User: The target is a DUF1893 domain-containing protein from a Bacillota bacterium, and the binder is a nanobody. How does the starting design sit?

Target: MTQVNDLELAKTELLTGDYALVIVKDGEVLFASKENSIGPIYQAVRQFGKTLEGASAADKVVGKAAALFCKTVGIKAVFARLISETAVEILTAAGIELEFDKSCPYILNRTRDGMCPIERLALDVDDGMALLEKVGRFLGDIR

Starting nanobody: EVQLVESGGGVVQPGGSLRLSCVASRITYNLDVMAWYRQTPGNQRDWLATIFDDGTTRYADSVKGRFTVSRDNAKNTVYLQMNSLRPEDTALYYCRDLRSPYWGQGTLVTVSS

Predicted starting complex, target first:
Amino acid sequence: MTQVNDLELAKTELLTGDYALVIVKDGEVLFASKENSIGPIYQAVRQFGKTLEGASAADKVVGKAAALFCKTVGIKAVFARLISETAVEILTAAGIELEFDKSCPYILNRTRDGMCPIERLALDVDDGMALLEKVGRFLGDIR
Amino acid sequence: EVQLVESGGGVVQPGGSLRLSCVASRITYNLDVMAWYRQTPGNQRDWLATIFDDGTTRYADSVKGRFTVSRDNAKNTVYLQMNSLRPEDTALYYCRDLRSPYWGQGTLVTVSS
Repeated sequence: MTQVNDLELAKTELLTGDYALVIVKDGEVLFASKENSIGPIYQAVRQFGKTLEGASAADKVVGKAAALFCKTVGIKAVFARLISETAVEILTAAGIELEFDKSCPYILNRTRDGMCPIERLALDVDDGMALLEKVGRFLGDIR
Repeated sequence: EVQLVESGGGVVQPGGSLRLSCVASRITYNLDVMAWYRQTPGNQRDWLATIFDDGTTRYADSVKGRFTVSRDNAKNTVYLQMNSLRPEDTALYYCRDLRSPYWGQGTLVTVSS
């Protein structure tokens, strides 16, 4: 019997459904969002927490913050359309399976004249739980 | 289909050095984001070092300062210079293009007295 692996399912759903983030565990989609930026992965971590352990994620854009969140909750495999160099380092050092289309030094802001605000927020933070709190404050989700 | 061939492994004493090479089987293959890994029996492959197409390098803490990854695009080759080798560096060493799921055969490094 042939089984579709979770990473391939997440990648296929991301690409065919024009999603920004798809998370799959045990052959089923747990989370999917078309919203850009850090919001989707932040919401998935807040909503599912430890349920994400062993899941696979496909994401349009993976910077340092998204990589730290994946590591923190125990995601086992990641596909990224675009990934930053620091995110590659974090995921490979954590033993997380990684596949991507394109890498870049860091994630750019919308106008491409500087660093993405989330990338900048994460520059000097290496603890995923600390970063989750910082991102929550940035998004106005917590005080 | 492109194959990556690792070479340069062997037996060395503690404190010794080796340089591993990784060559693409076709001259027209563009090496992209390349990484070195190692594996001991019964364990997962451990990431060691990455070299990006812009020349940026990143290292695992366990090898930082002792190993150096580099590339020679004219020879379509990536290298891993390993210095101050320790018995715990004994492993099968692999190179990989991180945009590809392909794994080669690896090259064996043994560090013992």

Reply: All structures and outcomes here are computed predictions, untested by experiment. Numbering is sequential along each chain, not an antibody scheme.

On a target helix, the nanobody's framework Trp47 rests against Thr92 and Ala93. From CDR2, Phe52 touches target Glu85 and Val88, Thr56 hydrogen-bonds to Glu85, Arg58 forms a salt bridge with Glu89, and Asp54 lies near the like-charged Glu85. On a target strand, Phe100 meets the binder's Val33 from CDR1 and Leu98 and Arg99 from CDR3.

User: What does F52W/R58N/R99Y do to the nanobody?

Reply: Phe52 and Arg58 lie against the target helix, while Arg99 touches target Phe100 and hydrogen-bonds to the backbone of Asp101. The design scores far below the parent sequence, with no reliable placement. Three contacting residues change together, so none can be singled out.

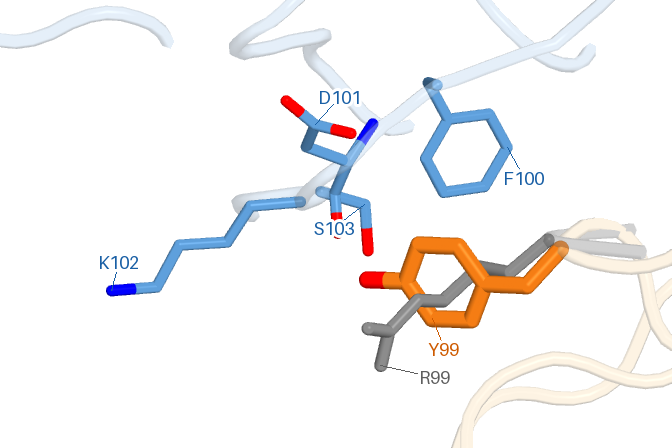
R99Y overlaid on the parent pose near target Phe100 and Asp101, with the old side chain gray, the new orange and target residues blue. Here and below, any dashes link polar atoms that lie close in one sampled model; the text follows the consensus of the predictions, so the two can differ.

User: And Y59H/L98I/R99K?

Reply: Tyr59 grazes target Glu89, and Leu98 and Arg99 meet target Phe100. Predicted affinity decreases sharply. Ile98 touches target Leu98 and Phe100, and Lys99 keeps the backbone bond, but His59 has no lasting contact and Thr56 loses its bond to target Glu85. That loss may contribute.

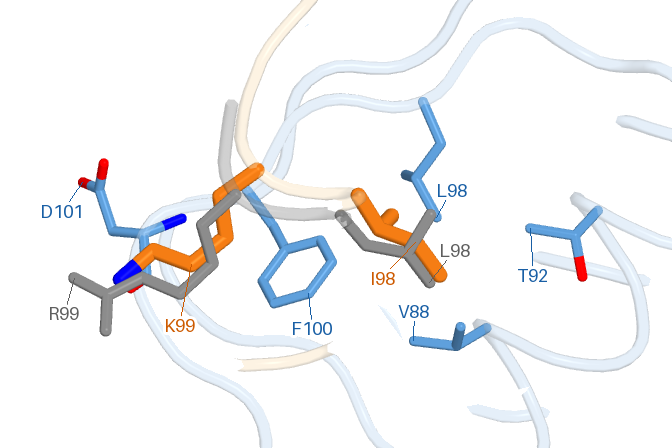
L98I and R99K near target Leu98, Phe100 and Asp101.

User: What about F52I/T56S/R99K?

Reply: Phe52 and Thr56 both contact target Glu85, and Arg99 reaches target Phe100 and Asp101. This is predicted to be highly damaging. No convincing pose emerges, perhaps because both parts of the interface are disturbed.

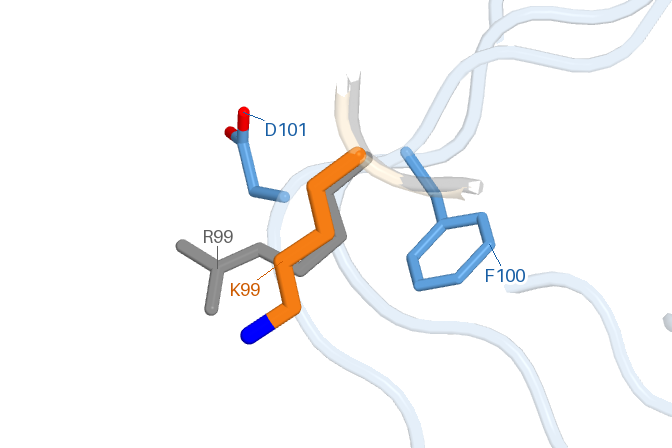
R99K overlaid on the parent pose by target Phe100 and Asp101.

User: How does Y59F/L98A/R99I fare?

Reply: Tyr59 skims target Glu89, while Leu98 and Arg99 lean on target Phe100. The mutations are predicted to impair binding severely, leaving the pose uncertain. Shorter side chains may cover that ring poorly.

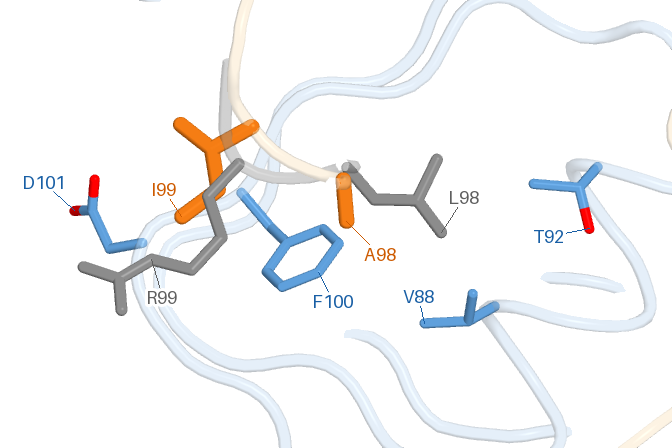
L98A and R99I overlaid on the parent pose near target Val88, Thr92, Phe100 and Asp101.

User: And S100Y?

Reply: The binder's Ser100 makes no persistent target contact. The mutation is predicted to be beneficial and joins the parent sequence. Tyr100 makes none either, and the bond from Thr56 to target Glu85 disappears, so the contacts do not explain the gain.

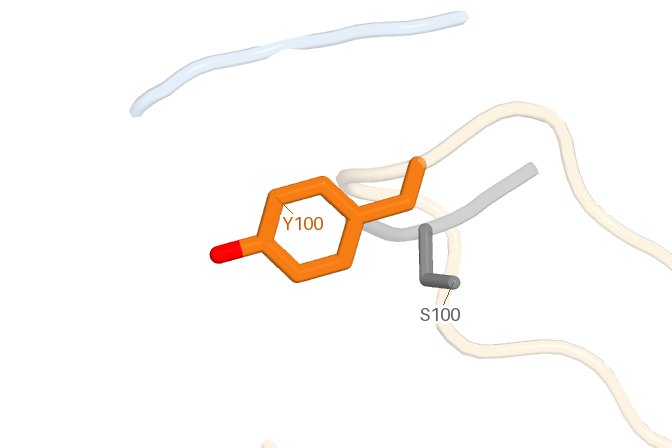
S100Y, with no target residue close enough to draw.

User: What happens with R99L?

Reply: Arg99 now rests against target Phe100. Predicted affinity decreases steeply, and the nanobody has no dependable pose. This single change shows that Arg99 matters here, possibly for its length or charge.

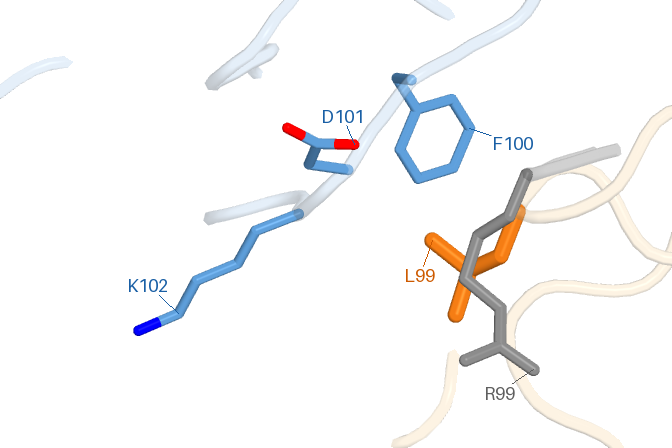
R99L overlaid on the parent pose near target Phe100, Asp101 and Lys102.

User: And V33A/R99Y/P101R?

Reply: Val33 and Arg99 touch target Phe100, and Pro101 touches target Glu99. The combination is predicted to be strongly deleterious, with no settled pose. Losing Arg99 might suffice, though the other mutations could contribute.

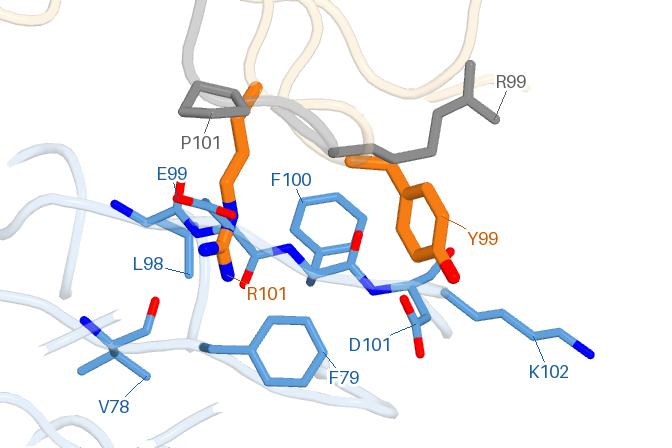
R99Y and P101R overlaid on the parent pose near target Glu99, Phe100 and Asp101.

User: What does L98W do?

Reply: The binder's Leu98 sits against target Thr92 and Phe100. The design scores far below the parent sequence and cannot be placed reliably. Tryptophan's double ring may be too bulky between helix and strand.

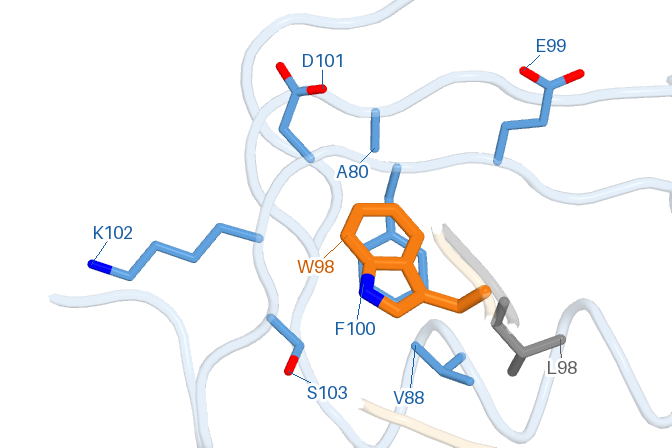
L98W overlaid on the parent pose near target Val88, Glu99 and Phe100.

User: How about V33T?

Reply: Val33 contacts target Phe100. The mutation is predicted to improve binding and is carried forward. Thr33 keeps that contact, Phe52 reaches target Ser103, and the binder's Leu98 gains a backbone-to-backbone hydrogen bond with target Phe100, although Arg99 loosens from that ring. Threonine keeps valine's shape while adding a hydroxyl, which may suit the neighboring target Ser103.

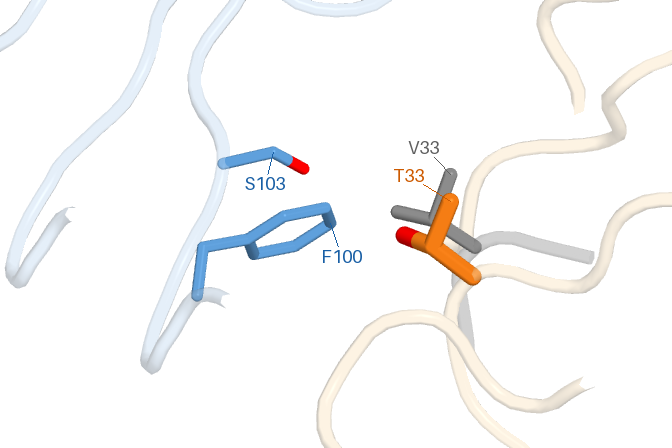
V33T beside target Phe100 and Ser103.

User: And T56S/L98F/R99K?

Reply: Thr56 touches target Glu85, Leu98 packs and bonds with target Phe100, and Arg99 brushes target Glu99 through Asp101. The set is predicted to be very damaging, and no credible pose results. Replacing Arg99 is a suspect, but is not isolated.

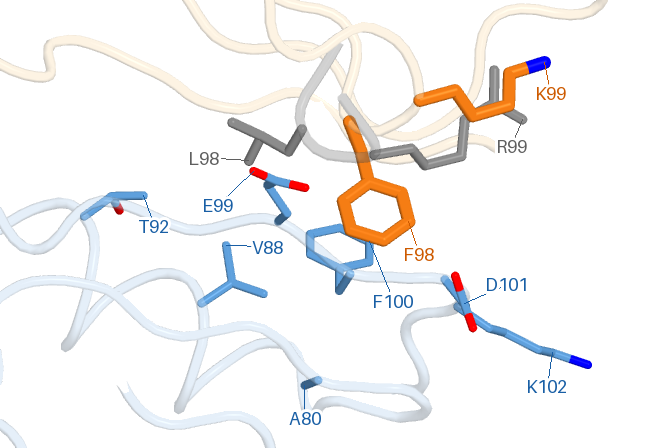
L98F and R99K overlaid on the parent pose near target Thr92, Phe100 and Asp101.

User: What about L98Y/Y100F/P101I?

Reply: Leu98 holds target Phe100, Pro101 rests on target Glu99, and Tyr100 just reaches that glutamate. Predicted affinity decreases greatly, with the placement unresolved. A buried tyrosine hydroxyl or an altered loop shape could be responsible.

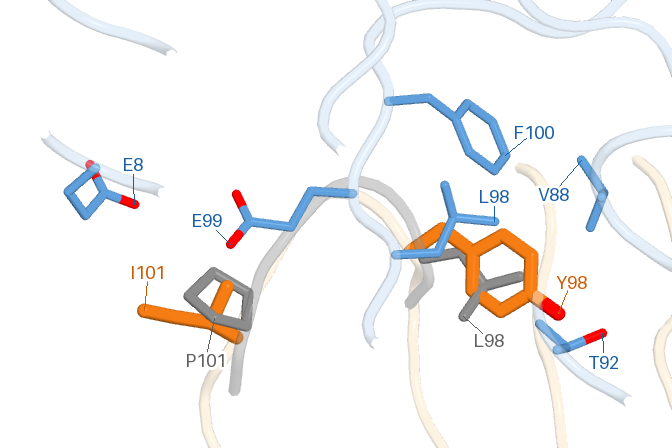
L98Y and P101I overlaid on the parent pose near target Thr92, Leu98, Glu99 and Phe100.

User: How does F52I/R58G/Y59I do?

Reply: Phe52 covers target Glu85, Val88 and Ser103, Arg58 pairs with Glu89, and Tyr59 grazes it. The design scores well below the parent sequence, a large drop. The nanobody shifts, putting Ile52 against target Glu89 and Thr92, with Gly58 and Ile59 only skimming the surface near target Gly95. Losing both ring and salt bridge probably unmoors CDR2.

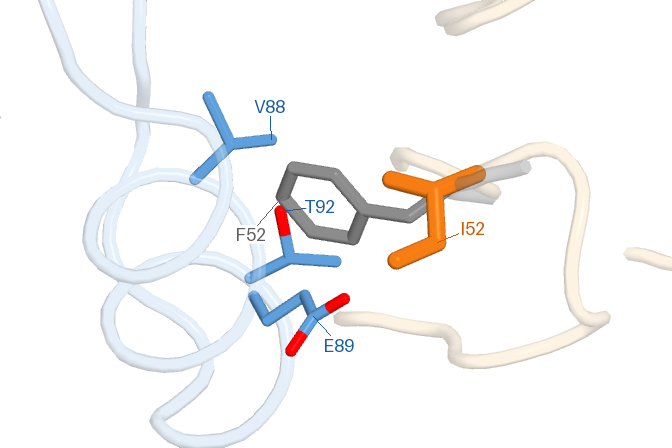
F52I near target Val88, Glu89 and Thr92, with the old binder overlaid on the new pose.

User: And D54S/L98F/P101G?

Reply: Asp54 faces the negative charge of target Glu85, Leu98 holds target Phe100, and Pro101 touches target Glu99. Together the mutations are predicted to be advantageous, and all enter the parent sequence. Ser54 and Thr56 both hydrogen-bond to target Glu85. Phe98 spans target Thr92, Leu98 and Phe100 and keeps the backbone bond, while Gly101 hardly meets Glu99. Relieved repulsion and fuller packing are plausible reasons, but cannot be separated. The earlier Phe98 design may have suffered from its accompanying mutations.

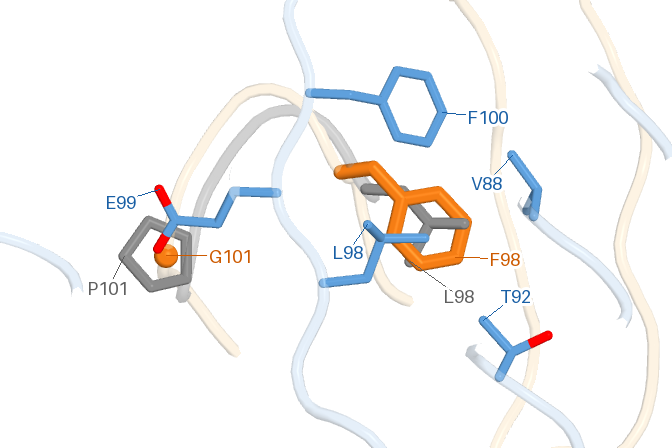
L98F and P101G near target Thr92, Leu98, Glu99 and Phe100.

User: What does T56S do alone?

Reply: Thr56 packs against target Glu85 and hydrogen-bonds to it. The mutation is predicted to be neutral, and the parent sequence stands. Ser56 keeps the bond and Arg58 now touches target Glu85, so the methyl group seems dispensable.

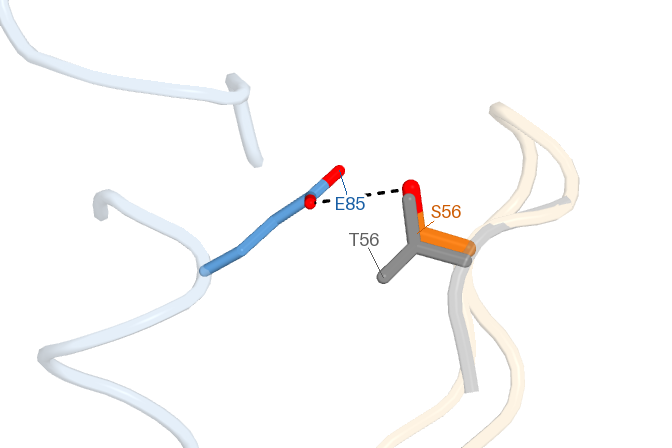
T56S beside target Glu85.

User: And R58F?

Reply: Arg58 forms the salt bridge with target Glu89. The swap is predicted to be tolerated, scoring about the same, and is not kept. Phe58 lies against target Glu85 and Glu89, so packing may make up for the lost charge pair.

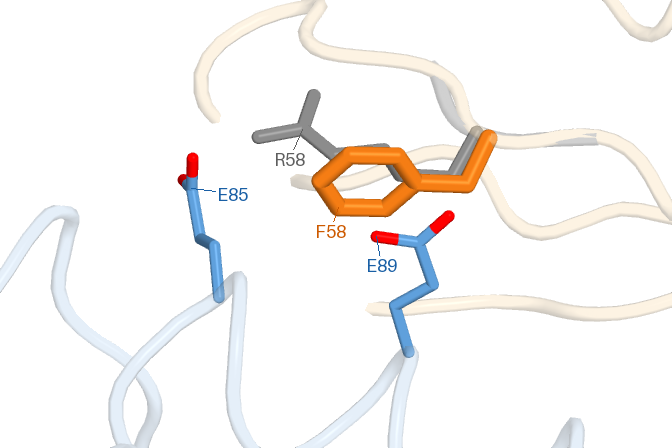
R58F beside target Glu85 and Glu89.

User: What about F52V/Y59T/G101V?

Reply: Phe52 contacts target Glu85, Val88 and Ser103, while Tyr59 and Gly101 brush target Glu89 and Glu99 respectively. The design is predicted to impair binding greatly and has no trustworthy pose. Valine may fail to fill the ring's place, though the other changes confound this.

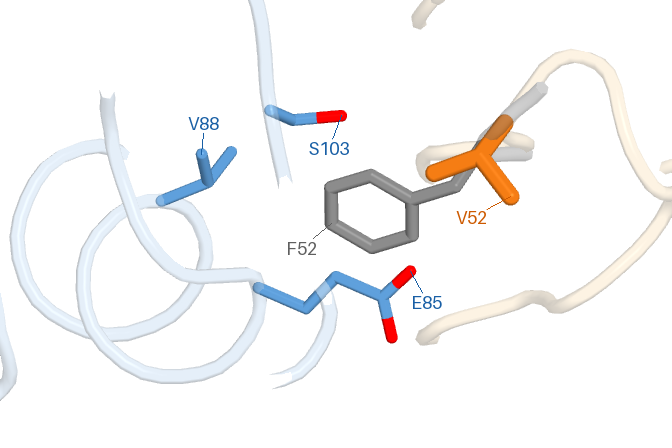
F52V overlaid on the parent pose near target Glu85, Val88 and Ser103.

User: How does T56R fare?

Reply: Thr56 offers its hydroxyl to target Glu85. Predicted affinity is essentially unchanged, so threonine stays. Arg56 and Arg58 both form salt bridges with that glutamate, but Ser54 loses its bond to it, suggesting an even trade.

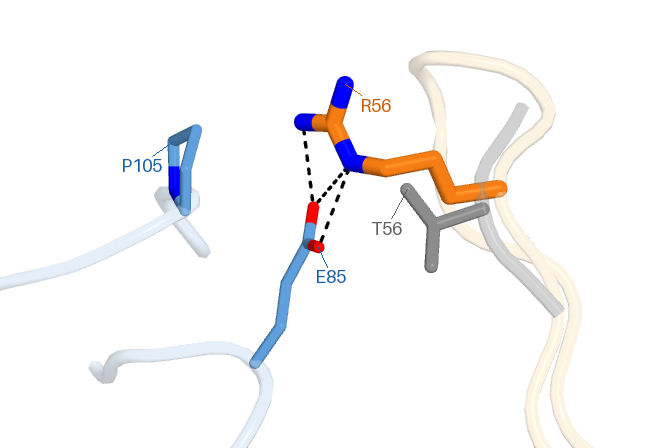
T56R near target Glu85 and Pro105.

User: And F52H/F98N/R99M?

Reply: Phe52 covers target Glu85, Val88 and Ser103, Phe98 spans Thr92, Leu98 and Phe100, and Arg99 grazes Phe100 and Asp101. This is predicted to be severely deleterious, with no clear pose. Making both hydrophobic anchors polar is a likely cause, alongside losing Arg99.

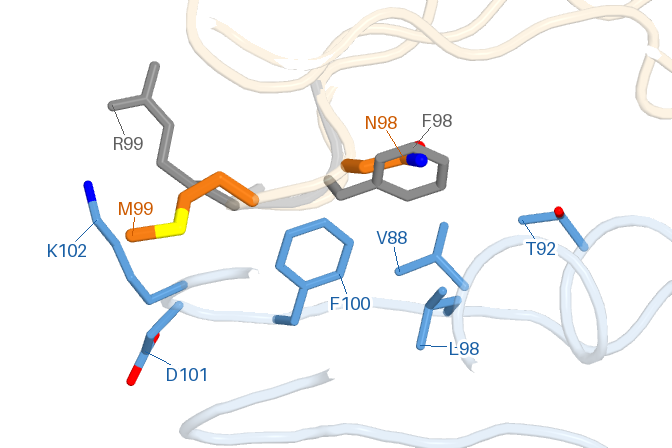
F98N and R99M overlaid on the parent pose near target Thr92, Leu98, Phe100 and Asp101.

User: Which design is best overall?

Reply: The one carrying V33T/D54S/L98F/S100Y/P101G, which scores far above the start and has a confidently predicted interface.

Final nanobody: EVQLVESGGGVVQPGGSLRLSCVASRITYNLDTMAWYRQTPGNQRDWLATIFDSGTTRYADSVKGRFTVSRDNAKNTVYLQMNSLRPEDTALYYCRDFRYGYWGQGTLVTVSS

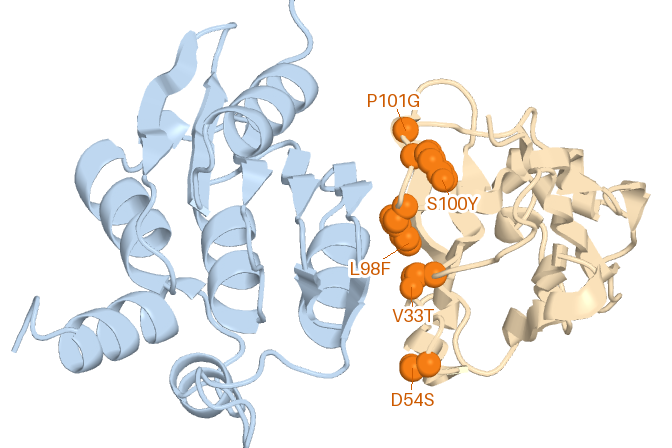
The final complex, with the target pale blue, the binder pale orange and side chains that differ from the start as orange spheres.

User: What does this target want from a binder?

Reply: The predictions favor aromatic packing across its helix and strand, edged with hydrogen bonds. The binder's Trp47 covers target Glu89, Thr92 and Ala93, Phe52 covers Glu85, Val88 and Ser103, and Phe98 covers Thr92, Leu98 and Phe100. The strand's backbone bonds to the binder's Phe98 and Arg96, while Thr33 touches target Phe100 and bonds to Ser103.

Near target Glu85, the predictions favor hydrogen-bond donors over an acid: serine at binder position 54, and threonine, serine or arginine at 56. Position 58 accepts arginine or phenylalanine against target Glu89. Tyr100 is favored for reasons the contacts leave unclear.

They disfavor tryptophan at binder position 98 and replacing Arg99, despite its light final contacts. Every design lacking Arg99 or Phe52 scores far lower, although only R99L isolates such a change.